# An antibody Fv against a Streptomyces DUF5133 protein

The starting design was an antibody Fv set mainly against a helical face of its target, a DUF5133 domain-containing protein from Streptomyces. All structures and binding outcomes here were computed, and none was tested by experiment.

Target: MLTPDPRYLRSLLARYADLRIAQCHGERGLEQRLEDVTYTLCVATGTTRVEDALAKADALLAAPADTASGTGPAPGGAELVA

Starting design: VH: DVQLQESGPSLVKPSQTLSLTCSVTGDSITISYWSWIRKFPGNRLEYMGFVSIYGSSFYNPSLKSRISITRDTSKNQYYLDLNSVTTEDTATYYCANGGGKYWGQGTLVTVSA VL: DIVLTQSPATLSVTPGNSVSLSCRASQSVGDNLHWYQQKSHESPRLLIKYASDSVSGIPSRFSGSGSGTDFTLSINSVETEDFGMYFCQQNFITPYTFGGGTKLEIK

In silico complex, binder last:
Amino acid sequence: MLTPDPRYLRSLLARYADLRIAQCHGERGLEQRLEDVTYTLCVATGTTRVEDALAKADALLAAPADTASGTGPAPGGAELVA
Amino acid sequence: DVQLQESGPSLVKPSQTLSLTCSVTGDSITISYWSWIRKFPGNRLEYMGFVSIYGSSFYNPSLKSRISITRDTSKNQYYLDLNSVTTEDTATYYCANGGGKYWGQGTLVTVSA
Amino acid sequence: DIVLTQSPATLSVTPGNSVSLSCRASQSVGDNLHWYQQKSHESPRLLIKYASDSVSGIPSRFSGSGSGTDFTLSINSVETEDFGMYFCQQNFITPYTFGGGTKLEIK
């Protein structure tokens, strides 16, 4: 399975979070957009459930990397390579 | 009702670190993305980065490791540190939520000798 | 990085007339394109999200269209409070980027 571009994967996670938070705050009409982002996250991570997609995306973005891919584990606010 | 407020110095000398605070009320900072954006003279906007509820922060590569965005959940605040500033870092700095619905008022930071 | 090119740079209009502002992306962003207004001495104000979705509290005279690379913000019957700067912004891929802006001014 190809590893998705971290810049794209990070953007997907951000959009998922924004949509879920907007929905929790009472915004209506977000169902199709949330379904689309969920589907895309599942495809990008090779999973079938959003919970698994989120967990795998977190793991992929947290992985240690060389100079092109980011910083070491648990950097807490450290810059990641996009 | 979510409100954001920037605070920090309005004048910083070259080579110093610019440090800003965003205070958030009406929502917990642990449940959203929280961003820093700046507007240069001449109306150019730059998305500097964000801190994520799901993991690591993102920083615009244009800032070359000079940037750090951190948070303090007990104070419901998040922070911008920009190291080694030059006059080209003179801008109005905004904090905003990830969806862009809520913005602080903006704070002008001038970098000059 | 995705470059967003806004045109025109300045648009002069008589209140009551309708206008369209353009944003073109250097590569497809799908519908991950958002519009902001910024008046003098104010913070940016989100007008339209995801190319065409309405935002609570925004007058219905604002609407958005487009997908992929070509996007339009339309203002039906411009009012005097609408003058100011308009920016598009993409969140398709990091780093997120803004367009250079369109200044809407009174003719």

Numbering runs sequentially along each chain, not by an antibody scheme. Heavy-chain Y33 lay across target L13, A14 and A17, while heavy-chain F50 and F58 met target R10. The light chain's third loop covered target R7, Y8, S11 and R15, and light-chain Y50 rested against target L19 and R33. Light-chain D31 and D53 formed salt bridges with target R33, as did light-chain K49 with target E27.

Each step altered the parent sequence, meaning the best design up to that point, and was judged against it.

## The heavy chain's second loop and the helical face

Step 1 combined heavy-chain G55->L, where glycine made no steady contact, with light-chain Y96->F, where tyrosine grazed target S11 and A14. The variant's predicted grip was tighter, and it became the parent sequence. In an adjusted pose, the leucine reached target L13, the phenylalanine settled against target S11 and A14, and heavy-chain Y33 gained a hydrogen bond to target D18. Better nonpolar packing probably helped, though neither change was tested alone.

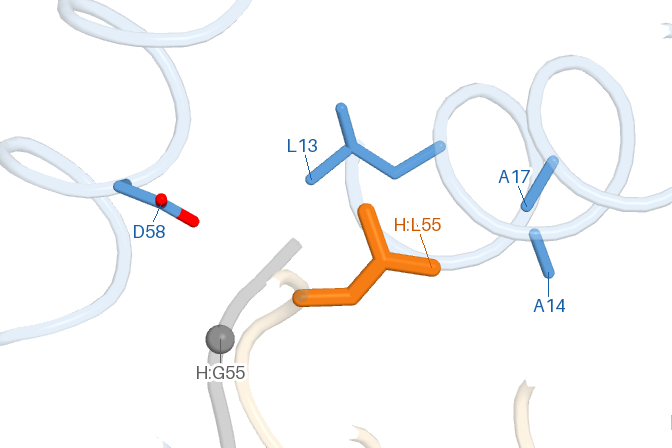
Heavy-chain G55->L near target L13, A14 and A17, with the old side chain gray, the new one orange and target residues blue. Each close-up shows one of several predicted models, with close polar atoms joined by dashes; the text counts only contacts that most of the models share.

Step 2 made heavy-chain S57->N and light-chain N32->I. The serine had a backbone hydrogen bond with target R10, and the asparagine hydrogen-bonded to target R15. Compared with the parent sequence, the pair produced looser predicted binding. The R10 bond survived, but isoleucine could only lean on R15, and light-chain F92 also lost its bond to that arginine. Depriving R15 of polar partners was a plausible cost.

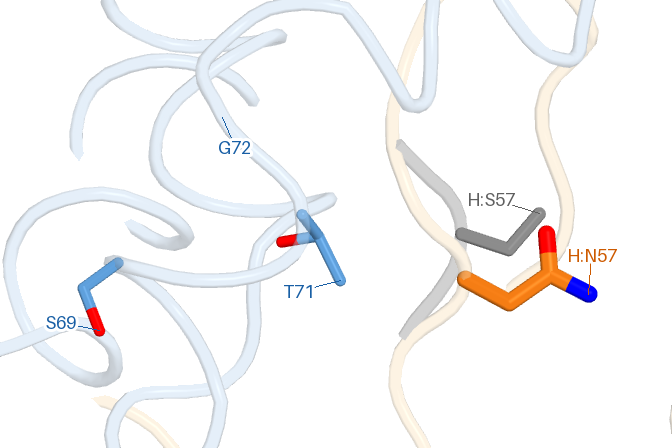
Heavy-chain S57->N near target S69, T71 and G72.

Step 3 paired heavy-chain S56->K with light-chain F92->Q. The serine bonded to target D58 and touched target L61; the phenylalanine covered target Y8 and made backbone hydrogen bonds with target S11 and R15. Predicted affinity stood below that of the parent sequence. Lysine traded the serine's contacts for target E79, while glutamine kept the backbone bonds but left Y8. Backbone bonds can outlast a substitution when side-chain packing does not, and that lost packing may have mattered.

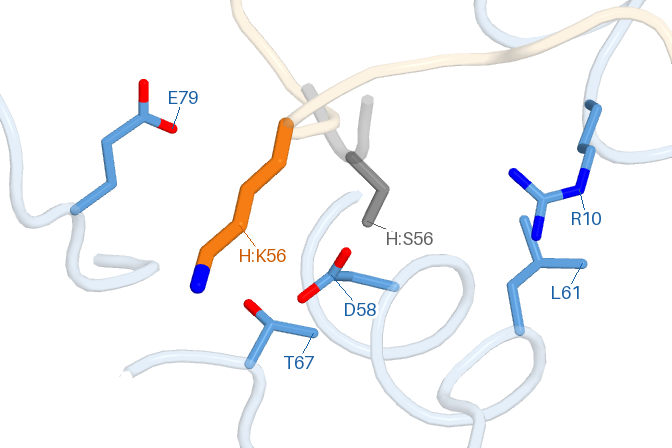
Heavy-chain S56->K with target R10, D58, L61 and E79.

## Around target L30 and R33

Step 4 introduced heavy-chain G99->S, replacing a glycine whose backbone bonded to target D18, and light-chain D53->V, replacing a salt-bridge partner of target R33. The model suggested that these changes strengthened binding, and both were carried forward. Serine only brushed D18, but valine found target L30, and light-chain D31 drew against R33. An exposed salt bridge often contributes little because water competes for both charges, so a hydrophobic contact may have been the better trade.

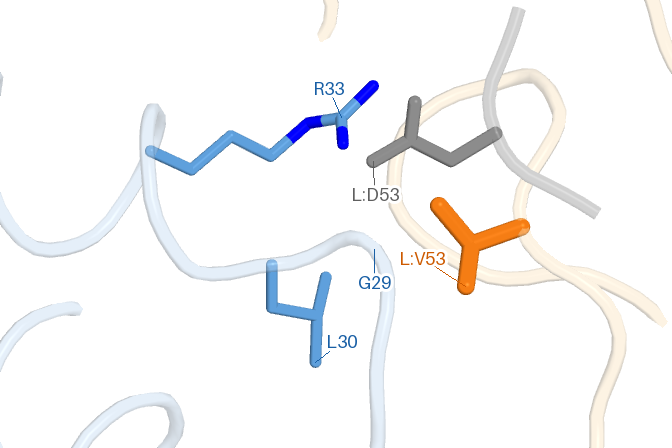
Light-chain D53->V with target G29, L30 and R33.

Step 5 tried light-chain Y50->W and F92->N. The tyrosine lay against target L19 and R33, with a backbone hydrogen bond to the latter, and the phenylalanine covered target Y8. With these changes, predicted affinity fell sharply. Tryptophan reached target L30 but lacked the R33 bond, and light-chain V53 lost its own hold on L30. Asparagine gave up Y8. The larger ring may have displaced its neighbors, although either change could have been responsible.

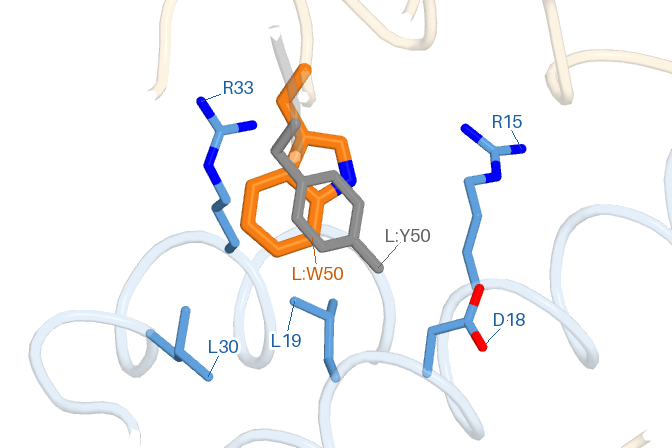
Light-chain Y50->W among target R15, L19, L30 and R33.

Step 6 made light-chain Y50->I and S52->I, removing the tyrosine at target L19 and R33 and a serine that just reached R33. The variant's predicted grip was far looser. It could not be placed reliably, so there were no new contacts to read. A branched aliphatic group may have been a poor substitute for the flat ring.

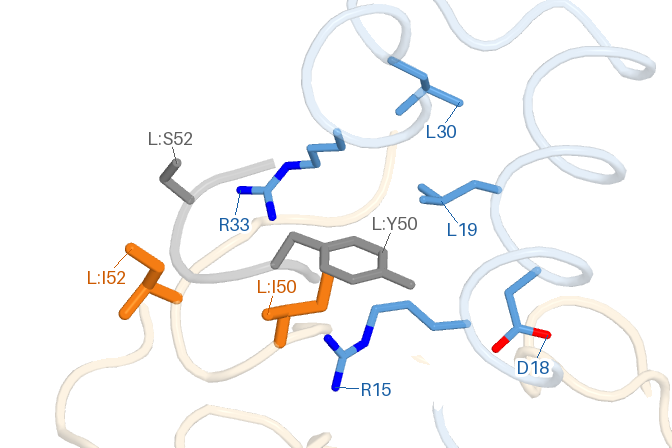
Light-chain Y50->I and S52->I, overlaid on the parent pose near target L19, L30 and R33.

Step 7 joined heavy-chain S57->N, at the backbone bond with target R10, to light-chain V53->T, at the contact with target L30. Against the parent sequence, this produced looser modelled binding. The R10 bond again persisted, but threonine left L30, and light-chain Y50 lost its bond to target R33. Threonine resembles valine in shape, so its hydroxyl may have suited the leucine poorly. However, S57->N had now appeared in both of two weaker variants and could not be cleared.

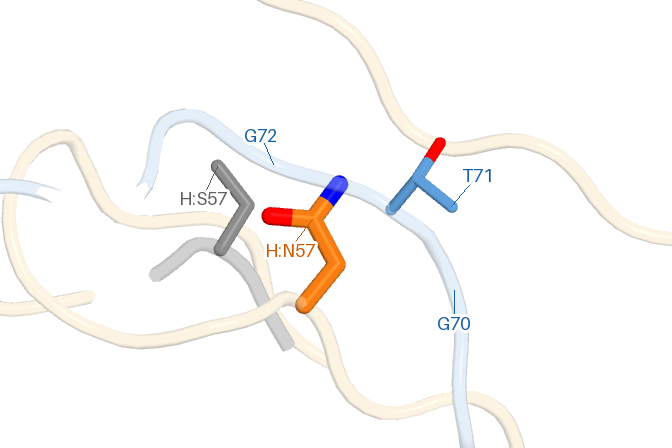
Heavy-chain S57->N beside target G70, T71 and G72.

## The central helix and its flanks

Step 8 made heavy-chain Y33->D and light-chain F92->R. The tyrosine covered target A14, A17 and D18 and hydrogen-bonded to D18; the phenylalanine lay on target Y8. Computed affinity stood below the parent's. The Fv took a different pose, with the aspartate at target T3 and the arginine touching Y8 without the former backbone bonds. In the old pose, aspartate would have faced the like charge of D18, which may have encouraged the move.

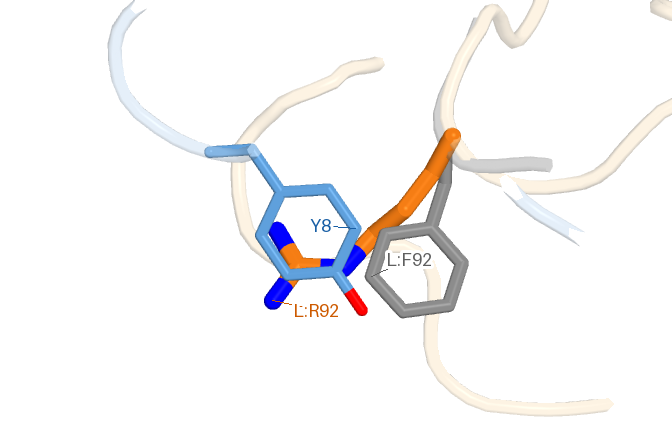
Light-chain F92->R near target Y8, with the old binder laid onto the new pose.

Step 9 combined heavy-chain S56->M, where serine now only skimmed target R10, D58 and A62, with light-chain V53->E, where valine met target L30. The prediction was that they greatly weakened binding. No dependable arrangement emerged. Like aspartate and threonine, glutamate offered a polar group to a leucine, but crowding by the methionine was also possible.

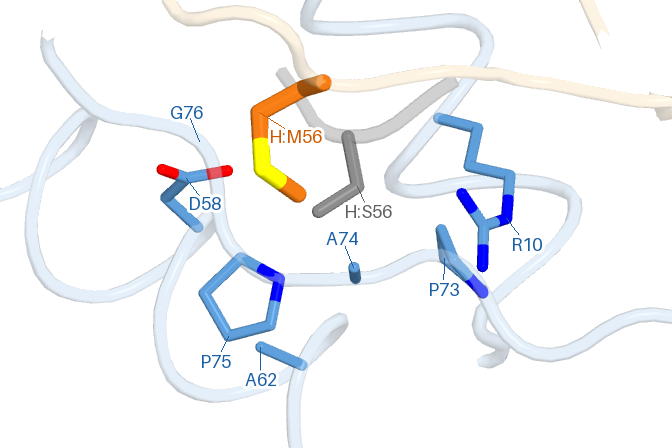
Heavy-chain S56->M, overlaid on the parent pose near target R10, D58, A62 and P73 to G76.

Step 10 returned to heavy-chain Y33->D, at target A14, A17 and D18, this time with light-chain S52->G, at the fringe of target R33. Expected affinity fell steeply. The model found no convincing placement. Because the serine made so little contact, losing the tyrosine seemed the likelier cause, although glycine could also have loosened its loop.

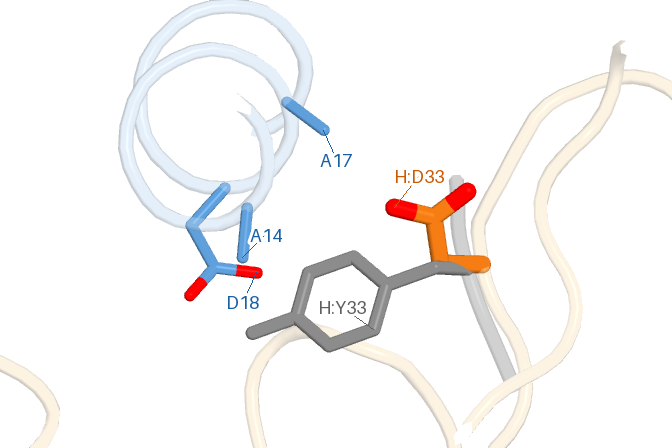
Heavy-chain Y33->D, overlaid on the parent pose beside target A14, A17 and D18.

Step 11 made heavy-chain Y54->D and S99->N. The tyrosine rested on target A17, and the serine lightly touched target D18. The variant's modelled grip was much looser. It docked differently, with aspartate at target A59 and asparagine at target M1. Replacing a ring with a charge beside a nonpolar alanine may have undermined the original fit.

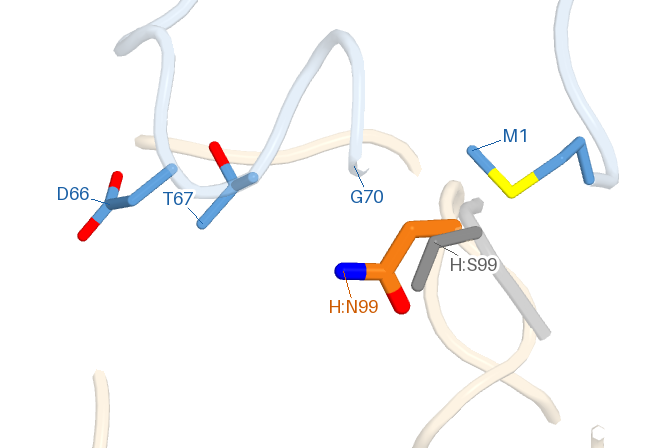
Heavy-chain S99->N near target M1, D66, T67 and G70, with the old binder laid onto the new pose.

Step 12 paired light-chain Y50->K, at target L19 and R33, with light-chain F96->N, at target S11 and A14. Relative to the parent sequence, these produced far looser predicted binding. The complex was too uncertain to interpret. Two aromatic contacts had been removed together, and lysine would probably have brought positive charge close to target R15 and R33.

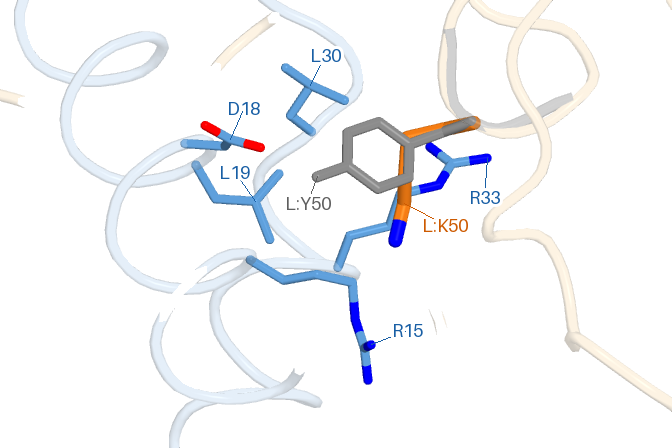
Light-chain Y50->K, overlaid on the parent pose among target R15, L19 and R33.

Step 13 tried heavy-chain S57->L and light-chain I93->E. The serine held the backbone bond with target R10, and the isoleucine lay against target R7 and Y8. Predicted affinity stood below the parent's. Leucine made no lasting contact. Glutamate formed a salt bridge with R7, but left Y8 and approached target D5. Repulsion and lost contacts apparently outweighed the new ion pair, a reminder to check every neighbor of an added charge.

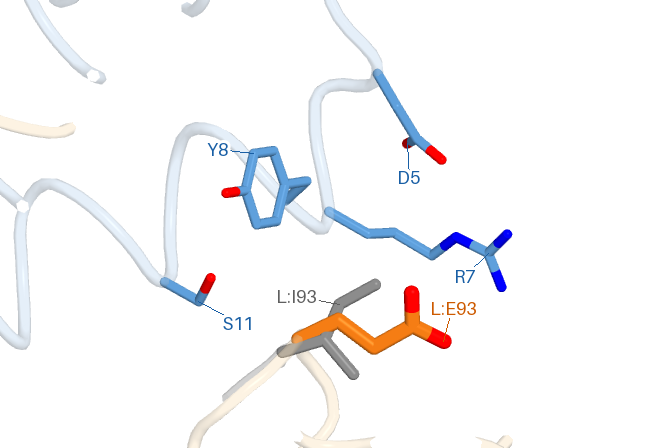
Light-chain I93->E with target D5, R7, Y8 and S11.

Step 14 made heavy-chain Y33->Q, at target A14, A17 and D18, and heavy-chain S56->I, near target R10, D58 and A62. The calculation indicated that they greatly weakened binding. Glutamine bonded to target T3 instead, isoleucine met target K56 and A59, and heavy-chain L55 lost target L13. Since neutral glutamine had not stood in for tyrosine either, the ring's packing probably mattered beyond any question of charge.

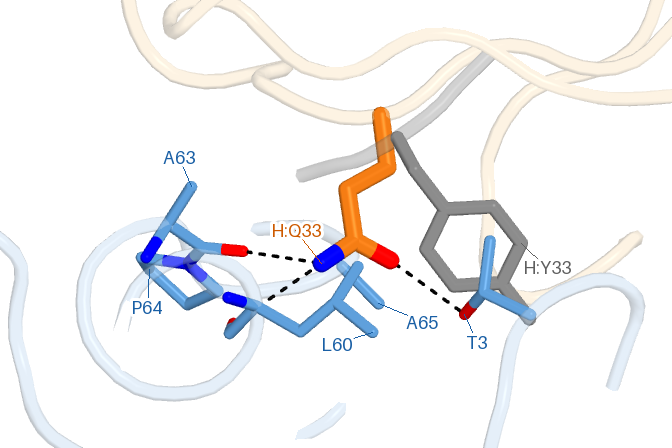
Heavy-chain Y33->Q near target T3, L60 and A63 to A65, with the old binder laid onto the new pose.

## The target's tail and its arginines

Step 15 combined heavy-chain S32->G, where serine grazed target I21, with light-chain N91->T, where asparagine lay against target R15 and made a backbone bond with it. Predicted affinity rose, and this variant became the parent sequence. Threonine kept the bond, while glycine only brushed target I21 and L80. The gains lay elsewhere: heavy-chain I31 met target V81 and A82, and heavy-chain Y54 met target E79. A small repositioning may have let the heavy chain engage the target's tail, but the contacts did not reveal which change caused it.

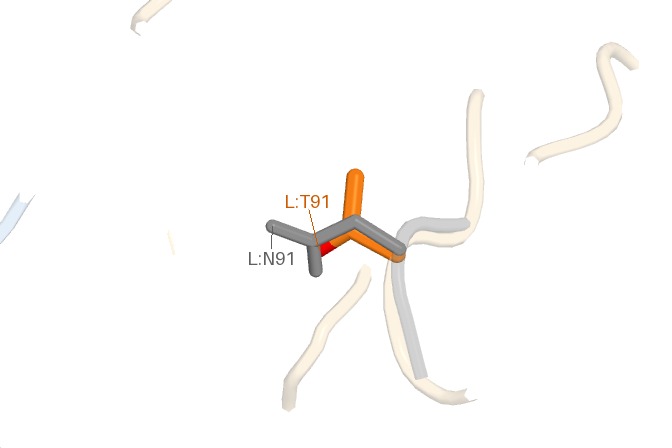
Light-chain N91->T, with the old binder laid onto the new pose and no target residue close enough to draw.

Step 16 made heavy-chain F58->D and light-chain T94->V. The phenylalanine lay on target R10; the threonine hydrogen-bonded to the backbone of target R7 and touched target R10 and S11. The variant's predicted grip was about as tight as before, so the parent sequence was kept. Aspartate still touched R10, while valine exchanged the R7 bonds for packing there and a backbone bond with S11. Both sites may have been tolerant, or opposing effects may have cancelled.

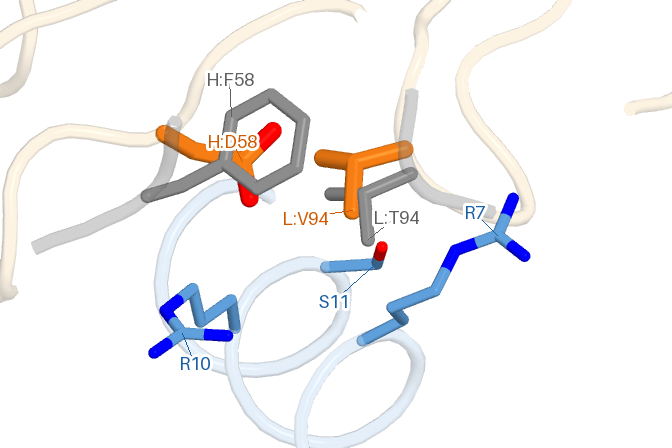
Light-chain T94->V and heavy-chain F58->D with target R7, R10 and S11.

Step 17 paired heavy-chain F58->G, at target R10, with light-chain Y50->R, where tyrosine now spanned target R15, L19, L30 and R33. Compared with the parent sequence, they produced far looser computed binding. No trustworthy pose resulted. Arginine would probably have been repelled by the two target arginines, and glycine, unlike aspartate, left no side chain to meet R10.

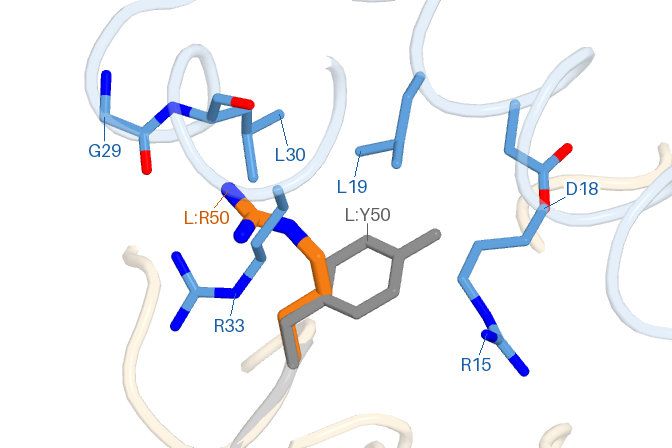
Light-chain Y50->R, overlaid on the parent pose among target R15, L19, L30 and R33.

Step 18 made heavy-chain L55->D and G98->K. The leucine touched target L13 and L80, and the glycine just reached target D18. Predicted affinity stood far below the parent's. The model could not settle on a complex. Aspartate likely suited the two leucines badly, and lysine may not have fitted the glycine's space despite the nearby acid.

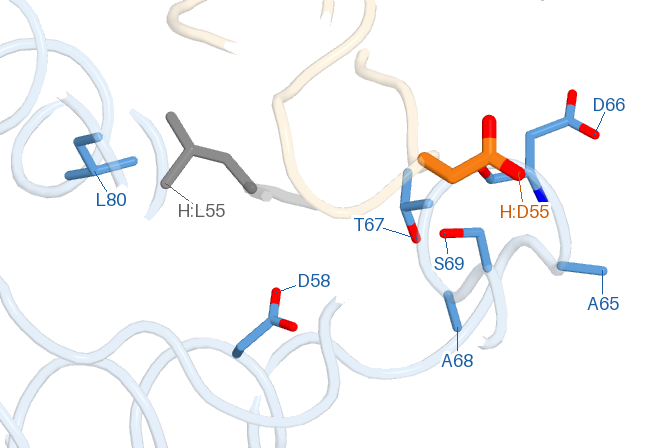
Heavy-chain L55->D, overlaid on the parent pose near target D58, A65 to S69 and L80.

## What the target favored

The best design came from step 15, with a confidently modelled interface and far better predicted binding than the start. It carried heavy-chain S32->G, G55->L and G99->S, and light-chain D53->V, N91->T and Y96->F.

Final design: VH: DVQLQESGPSLVKPSQTLSLTCSVTGDSITIGYWSWIRKFPGNRLEYMGFVSIYLSSFYNPSLKSRISITRDTSKNQYYLDLNSVTTEDTATYYCANGSGKYWGQGTLVTVSA VL: DIVLTQSPATLSVTPGNSVSLSCRASQSVGDNLHWYQQKSHESPRLLIKYASVSVSGIPSRFSGSGSGTDFTLSINSVETEDFGMYFCQQTFITPFTFGGGTKLEIK

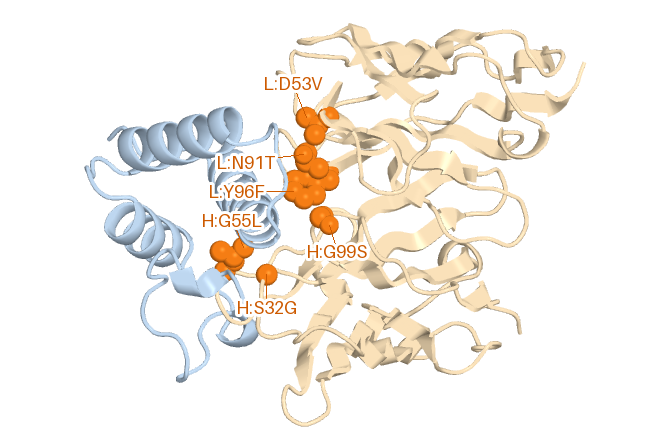
The whole final complex, with the target pale blue, the binder pale orange and side chains that differ from the start as orange spheres.

Every change came in a pair, so lessons about single positions remained inferences. The predictions most consistently favored three aromatic residues: heavy-chain Y33 over target A14, A17 and D18, light-chain Y50 among target R15, L19, L30 and R33, and light-chain F92 on target Y8. Around them they favored nonpolar side chains, with heavy-chain L55 at target L13 and L80, light-chain V53 at target L30, light-chain I93 at target R7 and Y8, and light-chain F96 at target S11. Heavy-chain I31 and Y54 held the tail.

They also favored small serines at heavy-chain 56 and 57 and a hydrogen-bonding partner for target R15 at light-chain 32, with the salt bridges of light-chain D31 and K49 left in place. They disfavored replacing the central rings, even with a larger one, setting polar groups against the target's leucines, and placing like charges beside target D5, D18, R15 or R33.